Engineer: The starting design is a 67-residue minibinder against a DUF4377 domain-containing protein from Bacteroides. How does it sit?

Target: MGMKFNLKWMNLIILCFFAALCSSCLDNEDDEDWSEVVNLYVASEKGEYYPQEYPNGLAPLEGIKIKEHPNDEWTIISINGIKGFVYEEGFEYYLRVEKTHLGNPPADGMDVIYKLIEIISKE

Starting binder: DLQEELEDYQEVLYIANAYYPYYVYQAQRGVISAEEAARLFAEVLRRRMRWLEYLRRRRLRRAARAQ

A model of the two together, with the target as the first chain:
Amino acid sequence: MGMKFNLKWMNLIILCFFAALCSSCLDNEDDEDWSEVVNLYVASEKGEYYPQEYPNGLAPLEGIKIKEHPNDEWTIISINGIKGFVYEEGFEYYLRVEKTHLGNPPADGMDVIYKLIEIISKE
Amino acid sequence: DLQEELEDYQEVLYIANAYYPYYVYQAQRGVISAEEAARLFAEVLRRRMRWLEYLRRRRLRRAARAQ
């Protein structure tokens, strides 16, 4: 079991809210998601992550810098943005990940999920 | 599975912990009212809960199809 976060206090509050909301959700939505396996370069320096509609003047969250191809520009996602991956600053990573393109995400949600398959290198 | 679900909660808590003290501070400074601060933070929570619910529904649908 991963040791990514202590969930005792905040998790209980979130679960209560979540349970109350879930009682109305029995939709039969088609799963239009599709996935591909891609490789990601991950930079050795953290990035500054700004969630959607993040207030001006609030310090950014920690992020990781990723790109699929050597000539791409870095994009920054949450430091928790790759499931199963524990980022350690100071190392250049090359990862094999499952990239899932979500077909019906919430309008203010993400449209891509990353899940770690393999750390090809950590230098 | 349980580990992935916990990681989704971890991200929500990470984001919420950044927003809460900011809105408290803005209200203490008088930039916004306490009522407006509560409303703005509740909106942050609502968006993150909607995302978690979407992920939970997706996980359940995928599990049902795999069975």

Analyst: Both its helices meet the target. The first reaches target Lys83, Lys115, Leu61 and the loop around Pro55. The second lies against the target's Leu102 to Met110 loop and its helix around Phe17. All structures and outcomes here are computed, not measured.

Engineer: Rank a binder with phenylalanine in place of Tyr22, arginine in place of Glu53, lysine in place of Tyr54 and isoleucine in place of Arg57 against the parent, our best design so far.

Analyst: The parent is predicted to bind far more strongly. Phe22 lacks the hydrogen bond to target Asn56's backbone, and Lys54 gives up tyrosine's packing along the target's Leu102 to Pro106 loop. The pose shifts, and no single mutation can be blamed.

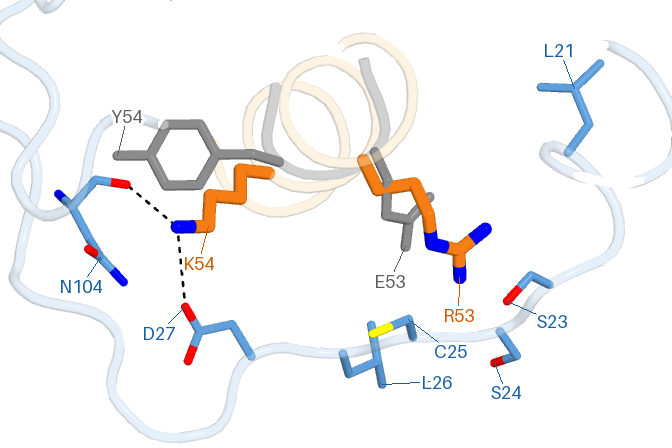
Lys54 and Arg53 near target Leu21, Ser24 and Asn104, with old side chains gray, new ones orange, target residues blue and the old binder laid onto the new pose. These views use one predicted model apiece and draw its polar contacts as dashes; the description keeps to bonds found in a majority of the models.

Engineer: What does glutamate in place of Tyr9 do to affinity?

Analyst: It leaves predicted affinity about the same. Tyrosine only grazes target Phe18 and glutamate rests against it, so the ring seems dispensable.

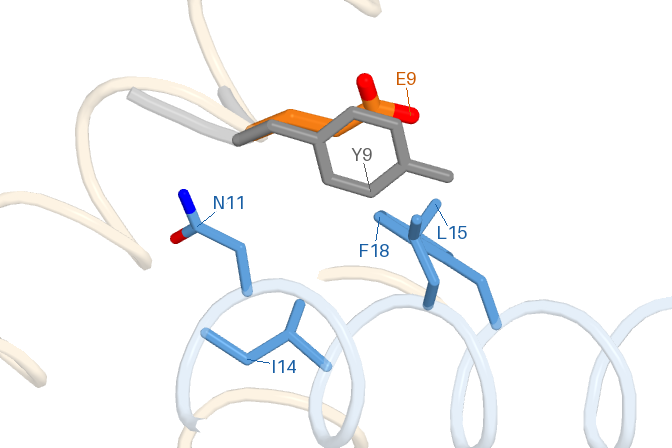
Glutamate in place of Tyr9, near target Ile14 and Phe18.

Engineer: Is aspartate in place of Leu52 tolerated?

Analyst: No, predicted affinity falls sharply. Neither residue touches the target steadily, so contacts don't explain it. Aspartate may weaken the binder's helix or put charge in greasy surroundings.

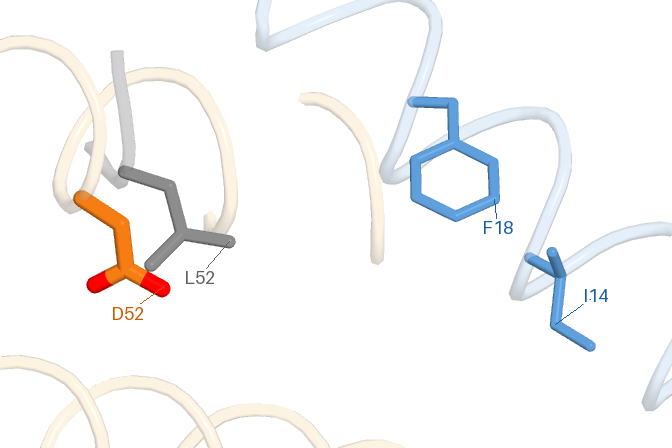
Aspartate in place of Leu52, near target Ile14 and Phe18.

Engineer: What happens with isoleucine in place of Glu4, phenylalanine in place of Leu6, aspartate in place of Glu7 and isoleucine in place of Arg57?

Analyst: Predicted binding goes down. Ile4 cannot keep the salt bridge to target Lys115, and the shorter Asp7 stops packing on target Lys83. Phe6 and Ile57 make little or no contact. The cause isn't isolated.

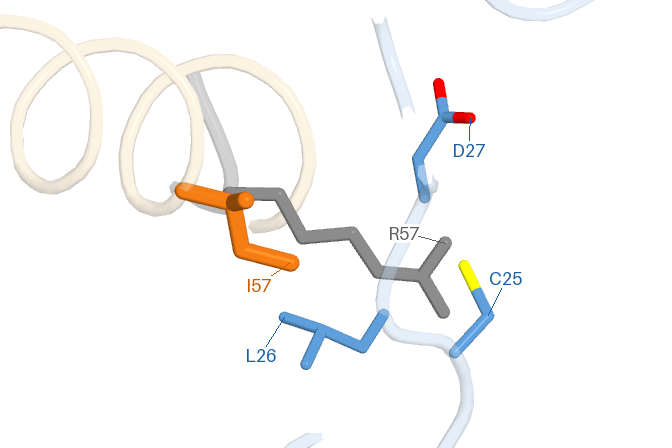
Isoleucine in place of Arg57, near target Cys25, Leu26 and Asp27.

Engineer: Which binds more strongly, the parent or a mutant with phenylalanine in place of Arg58?

Analyst: Neither; the predictions look equivalent. The ring trades a salt bridge with target Asp33 for wider packing, adding target Thr100 and Ile113. Binder Arg61 takes over the bridge, perhaps compensating.

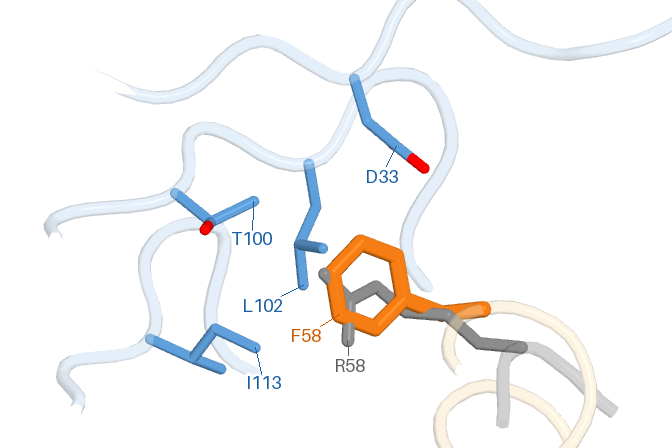
Phenylalanine in place of Arg58, near target Asp33, Thr100, Leu102 and Ile113.

Engineer: How does lysine in place of Arg50 affect affinity?

Analyst: Predicted affinity hardly moves. Lysine loses the salt bridge to target Asp108 and most contact with target Pro106, suggesting neither is essential here.

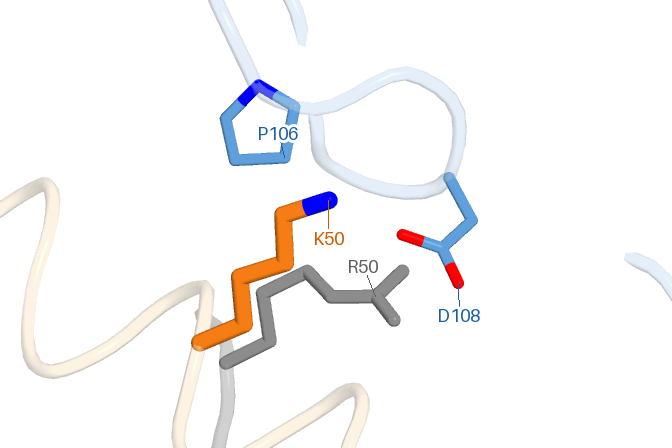
Lysine in place of Arg50, near target Pro106 and Asp108.

Engineer: Is glycine in place of Arg58 tolerated?

Analyst: Yes, with predicted affinity about unchanged. Packing on target Leu102 goes, but the pose shifts and binder Arg62 pairs with target Asp33. Again a neighboring arginine may be covering the loss.

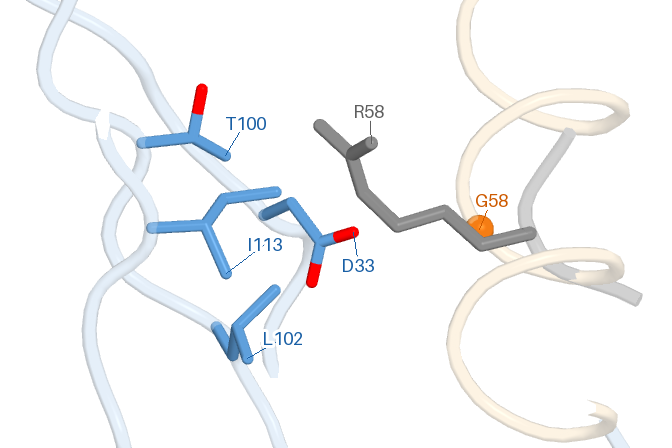
Glycine in place of Arg58, near target Asp33 and Leu102.

Engineer: What happens with glutamate in place of Gln3, tyrosine in place of Ala18, alanine in place of Val31 and phenylalanine in place of Met49?

Analyst: Binding likely goes down. Tyr18 gains packing on target Ala59, Pro60 and Leu61, but binder Tyr19 and Tyr22 leave target Pro55. Phe49 loses methionine's hydrophobic contact with target Phe17, Phe18 and Leu21. Either loss could matter; binder positions 3 and 31 make no steady contact.

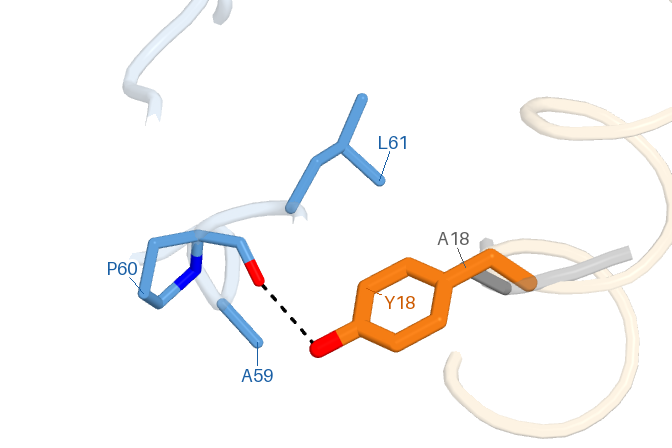
Tyrosine in place of Ala18, near target Ala59, Pro60 and Leu61, with the old binder laid onto the new pose.

Engineer: How does glycine in place of Tyr14 rank against the parent?

Analyst: The parent is predicted to be stronger. Glycine loses the packing on target Leu61 and Ile79 and the hydrogen bond to target Glu62's backbone, and the pose shifts. This spot seems to need a side chain with reach.

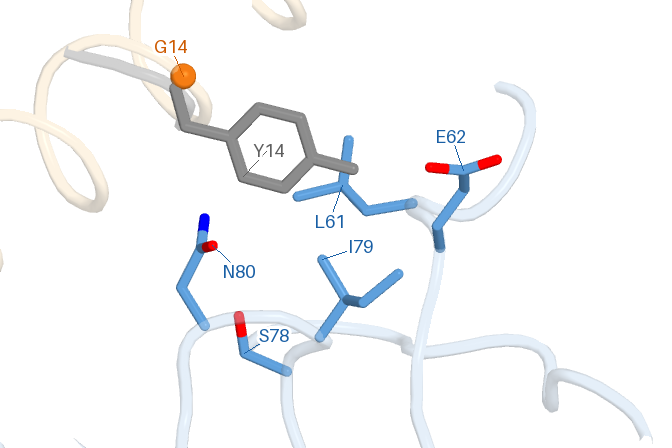
Glycine in place of Tyr14, near target Leu61, Glu62 and Ile79.

Engineer: What does methionine in place of Glu11 do?

Analyst: It reduces predicted affinity. Glutamate hydrogen-bonds to target Ser78 and Asn80. Methionine packs on target Asn80 and Met110 in a shifted pose, apparently a poor exchange for those polar bonds.

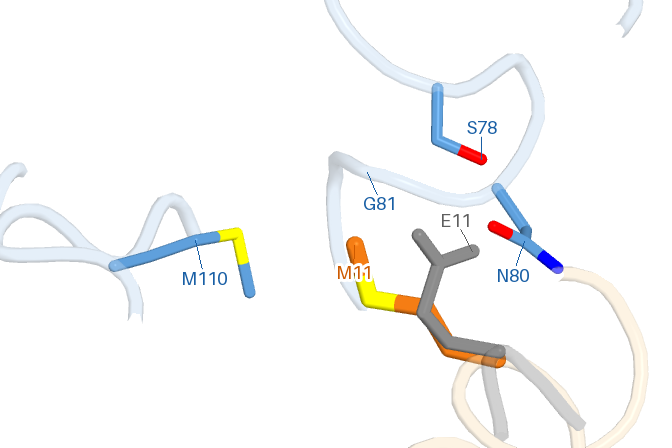
Methionine in place of Glu11, near target Ser78, Asn80 and Met110, with the old binder laid onto the new pose.

Engineer: Is isoleucine in place of Arg57 tolerated by itself?

Analyst: Yes, predicted affinity holds. A glancing touch on target Cys25 becomes packing on target Ser23. This mutation alone therefore doesn't account for the earlier combined losses.

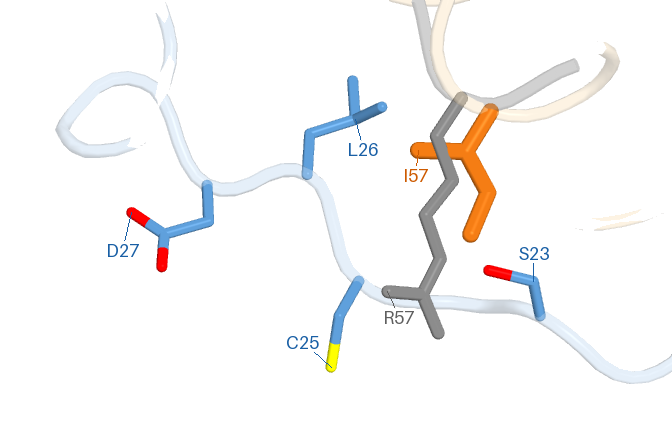
Isoleucine in place of Arg57, near target Ser23 and Cys25.

Engineer: What happens to binding with arginine in place of Tyr14?

Analyst: It likely goes up, and this becomes the parent. Arginine gives up target Ile79 but keeps the packing on target Leu61 and the bond to target Glu62's backbone, adding a hydrogen bond to target Ser78. A long stem with a hydrogen-donating tip seems to suit this partly polar patch.

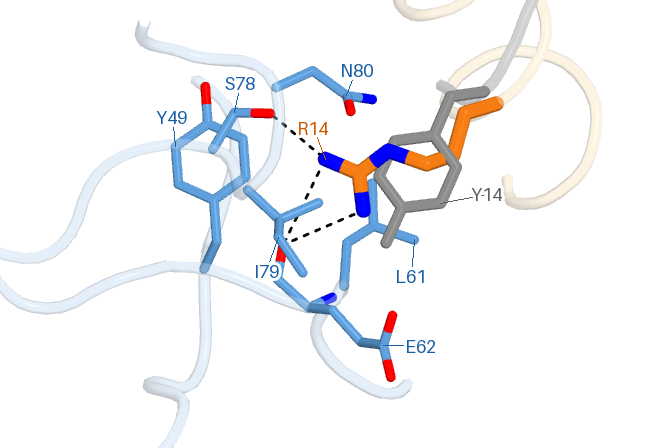
Arginine in place of Tyr14, near target Leu61, Glu62 and Ser78.

Engineer: Against that parent, rank lysine in place of Glu4, aspartate in place of Glu7, methionine in place of Arg47 and lysine in place of Arg58, together.

Analyst: The parent is predicted to be far stronger. The mutant has no reliable placement, so its contacts are unknown. Lys4 could repel target Lys115, and Met47 cannot form a salt bridge with target Asp108, but these are guesses.

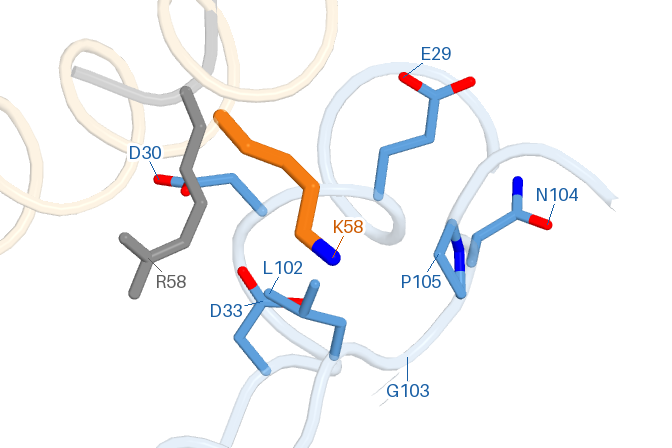
Lysine in place of Arg58, near target Asp33 and Leu102, with the mutant laid onto the parent's pose.

Engineer: What does tyrosine in place of Arg48 do to affinity?

Analyst: It raises predicted affinity and is carried forward. Both residues only skim target Pro51 and Gln52. Binder Ile15 gains packing on target Leu61 while binder Arg47 loses its bridge to target Asp108, so the contacts offer no clear explanation.

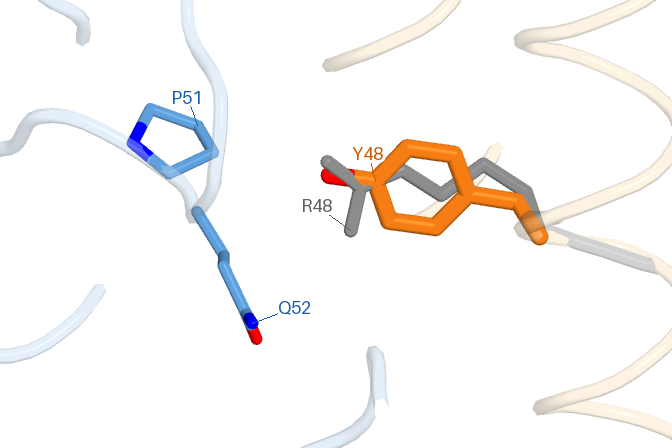
Tyrosine in place of Arg48, near target Pro51 and Gln52.

Engineer: Is tyrosine in place of Trp51 tolerated?

Analyst: No, predicted affinity drops. The smaller ring keeps target Pro106 and Met110 but loses Leu102, Gly109 and Ile113. The pose shifts, and binder Glu4 and Glu7 lose contacts with the target's lysines. Tryptophan's breadth probably helps seat the binder.

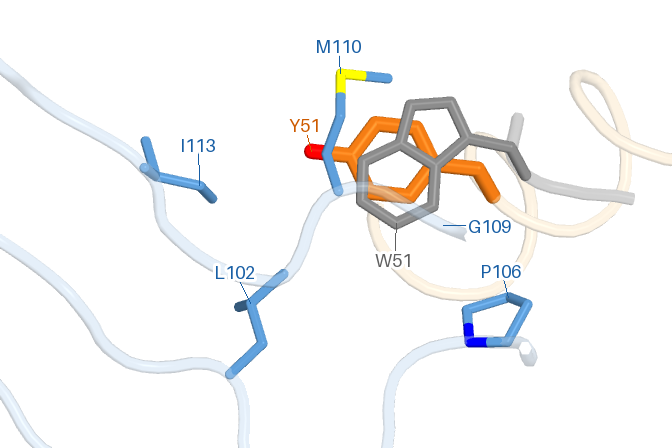
Tyrosine in place of Trp51, near target Leu102, Pro106, Met110 and Ile113.

Engineer: What happens with leucine in place of Ala16, valine in place of Tyr19, alanine in place of Glu43 and phenylalanine in place of Arg58?

Analyst: Binding likely goes up, and this mutant becomes the parent. Val19 keeps target Tyr54 and Pro55 but loses Leu58, while Leu16 and Ala43 make only marginal contact. Phe58 again spreads across target Thr100, Leu102 and Ile113. Elsewhere, binder Tyr23 gains target Pro55 and binder Phe41 gains target Trp9. Broader hydrophobic packing may help, but Phe58 alone was neutral earlier, and no one mutation earns the credit.

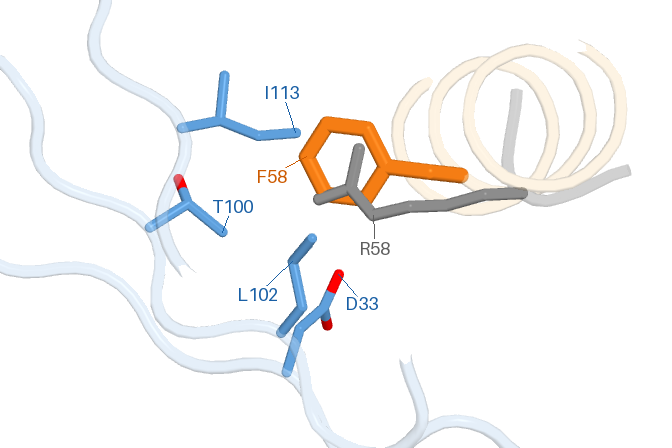
Phenylalanine in place of Arg58, near target Asp33, Thr100, Leu102 and Ile113.

Engineer: Which is stronger, this parent or one with glycine in place of Arg57?

Analyst: They look equivalent in the predictions. Arg57 now forms a salt bridge with target Asp27, yet glycine does without it, suggesting the pairing adds little.

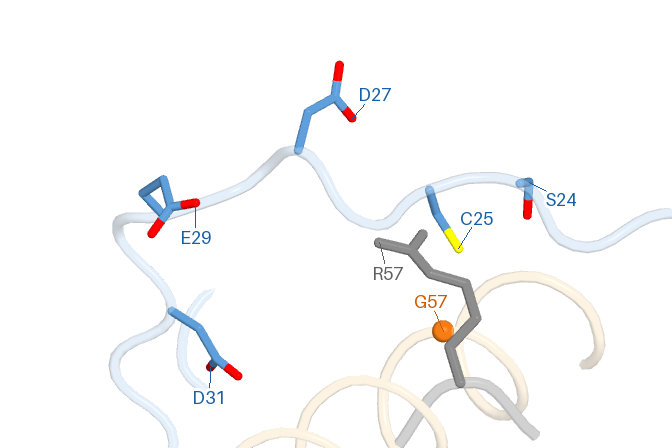
Glycine in place of Arg57, near target Asp27.

Engineer: How does valine in place of binder Tyr54 affect affinity?

Analyst: Predicted affinity stays about level. Valine keeps target Pro106 but loses Leu102, Asn104 and Pro105. A small hydrophobic side chain apparently suffices in this parent.

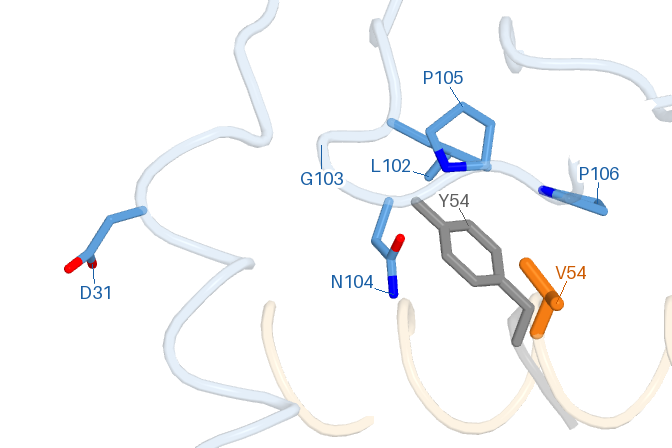
Valine in place of binder Tyr54, near target Leu102, Asn104, Pro105 and Pro106.

Engineer: Is valine in place of Glu4 tolerated?

Analyst: Yes, with predicted affinity about unchanged. Valine exchanges the salt bridge with target Lys115 for packing on target Lys83, so that bridge looks optional here.

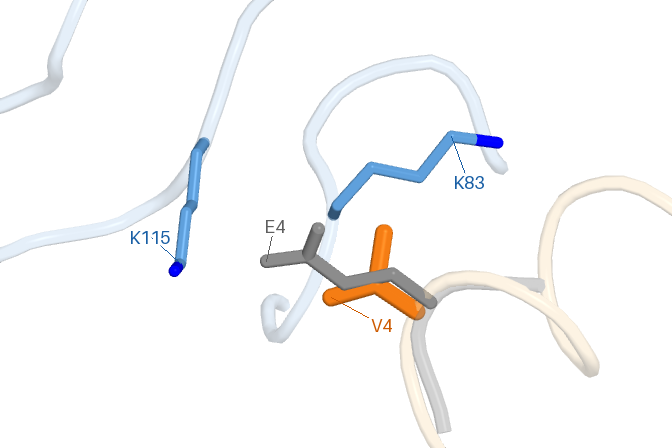
Valine in place of Glu4, near target Lys83 and Lys115.

Engineer: Which design comes out best?

Analyst: The one carrying Arg14, Leu16, Val19, Ala43, Tyr48 and Phe58. It has a confidently modelled interface and is predicted to bind far more strongly than the start.

Final binder: DLQEELEDYQEVLRILNAVYPYYVYQAQRGVISAEEAARLFAAVLRRYMRWLEYLRRFRLRRAARAQ

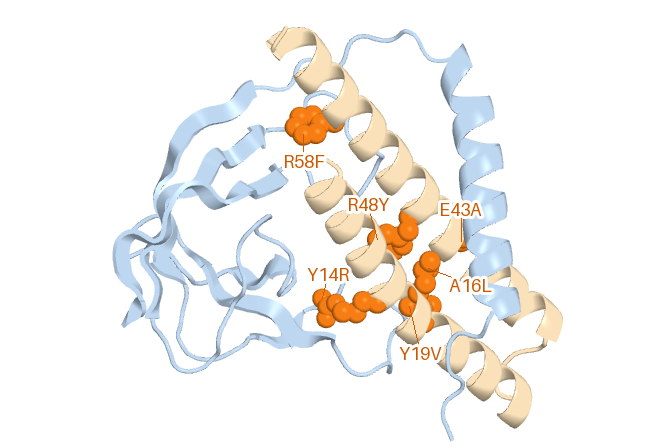
The final complex, with the target pale blue, the binder pale orange and side chains that differ from the start as orange spheres.

Engineer: What does this target want from a binder?

Analyst: On the first helix, the predictions favor glutamate at 11 for hydrogen bonds to target Ser78 and Asn80, and arginine at 14 to lie along target Leu61 while bonding to Glu62 and Ser78. On the second, they favor tryptophan at 51 against target Leu102 and Pro106, leucine at 52, which ends up against target Phe17, and tyrosine at 48, which in the final model bonds to target Gln52's backbone. Leu16, Val19, Ala43 and Phe58 are favored as a set.

Binder positions 4, 9, 50, 54, 57 and 58 accept the single substitutions tried, and several salt bridges seem individually expendable. The predictions argue against methionine at 11, glycine at 14, a smaller ring at 51, aspartate at 52, and changing several charged contacts at once.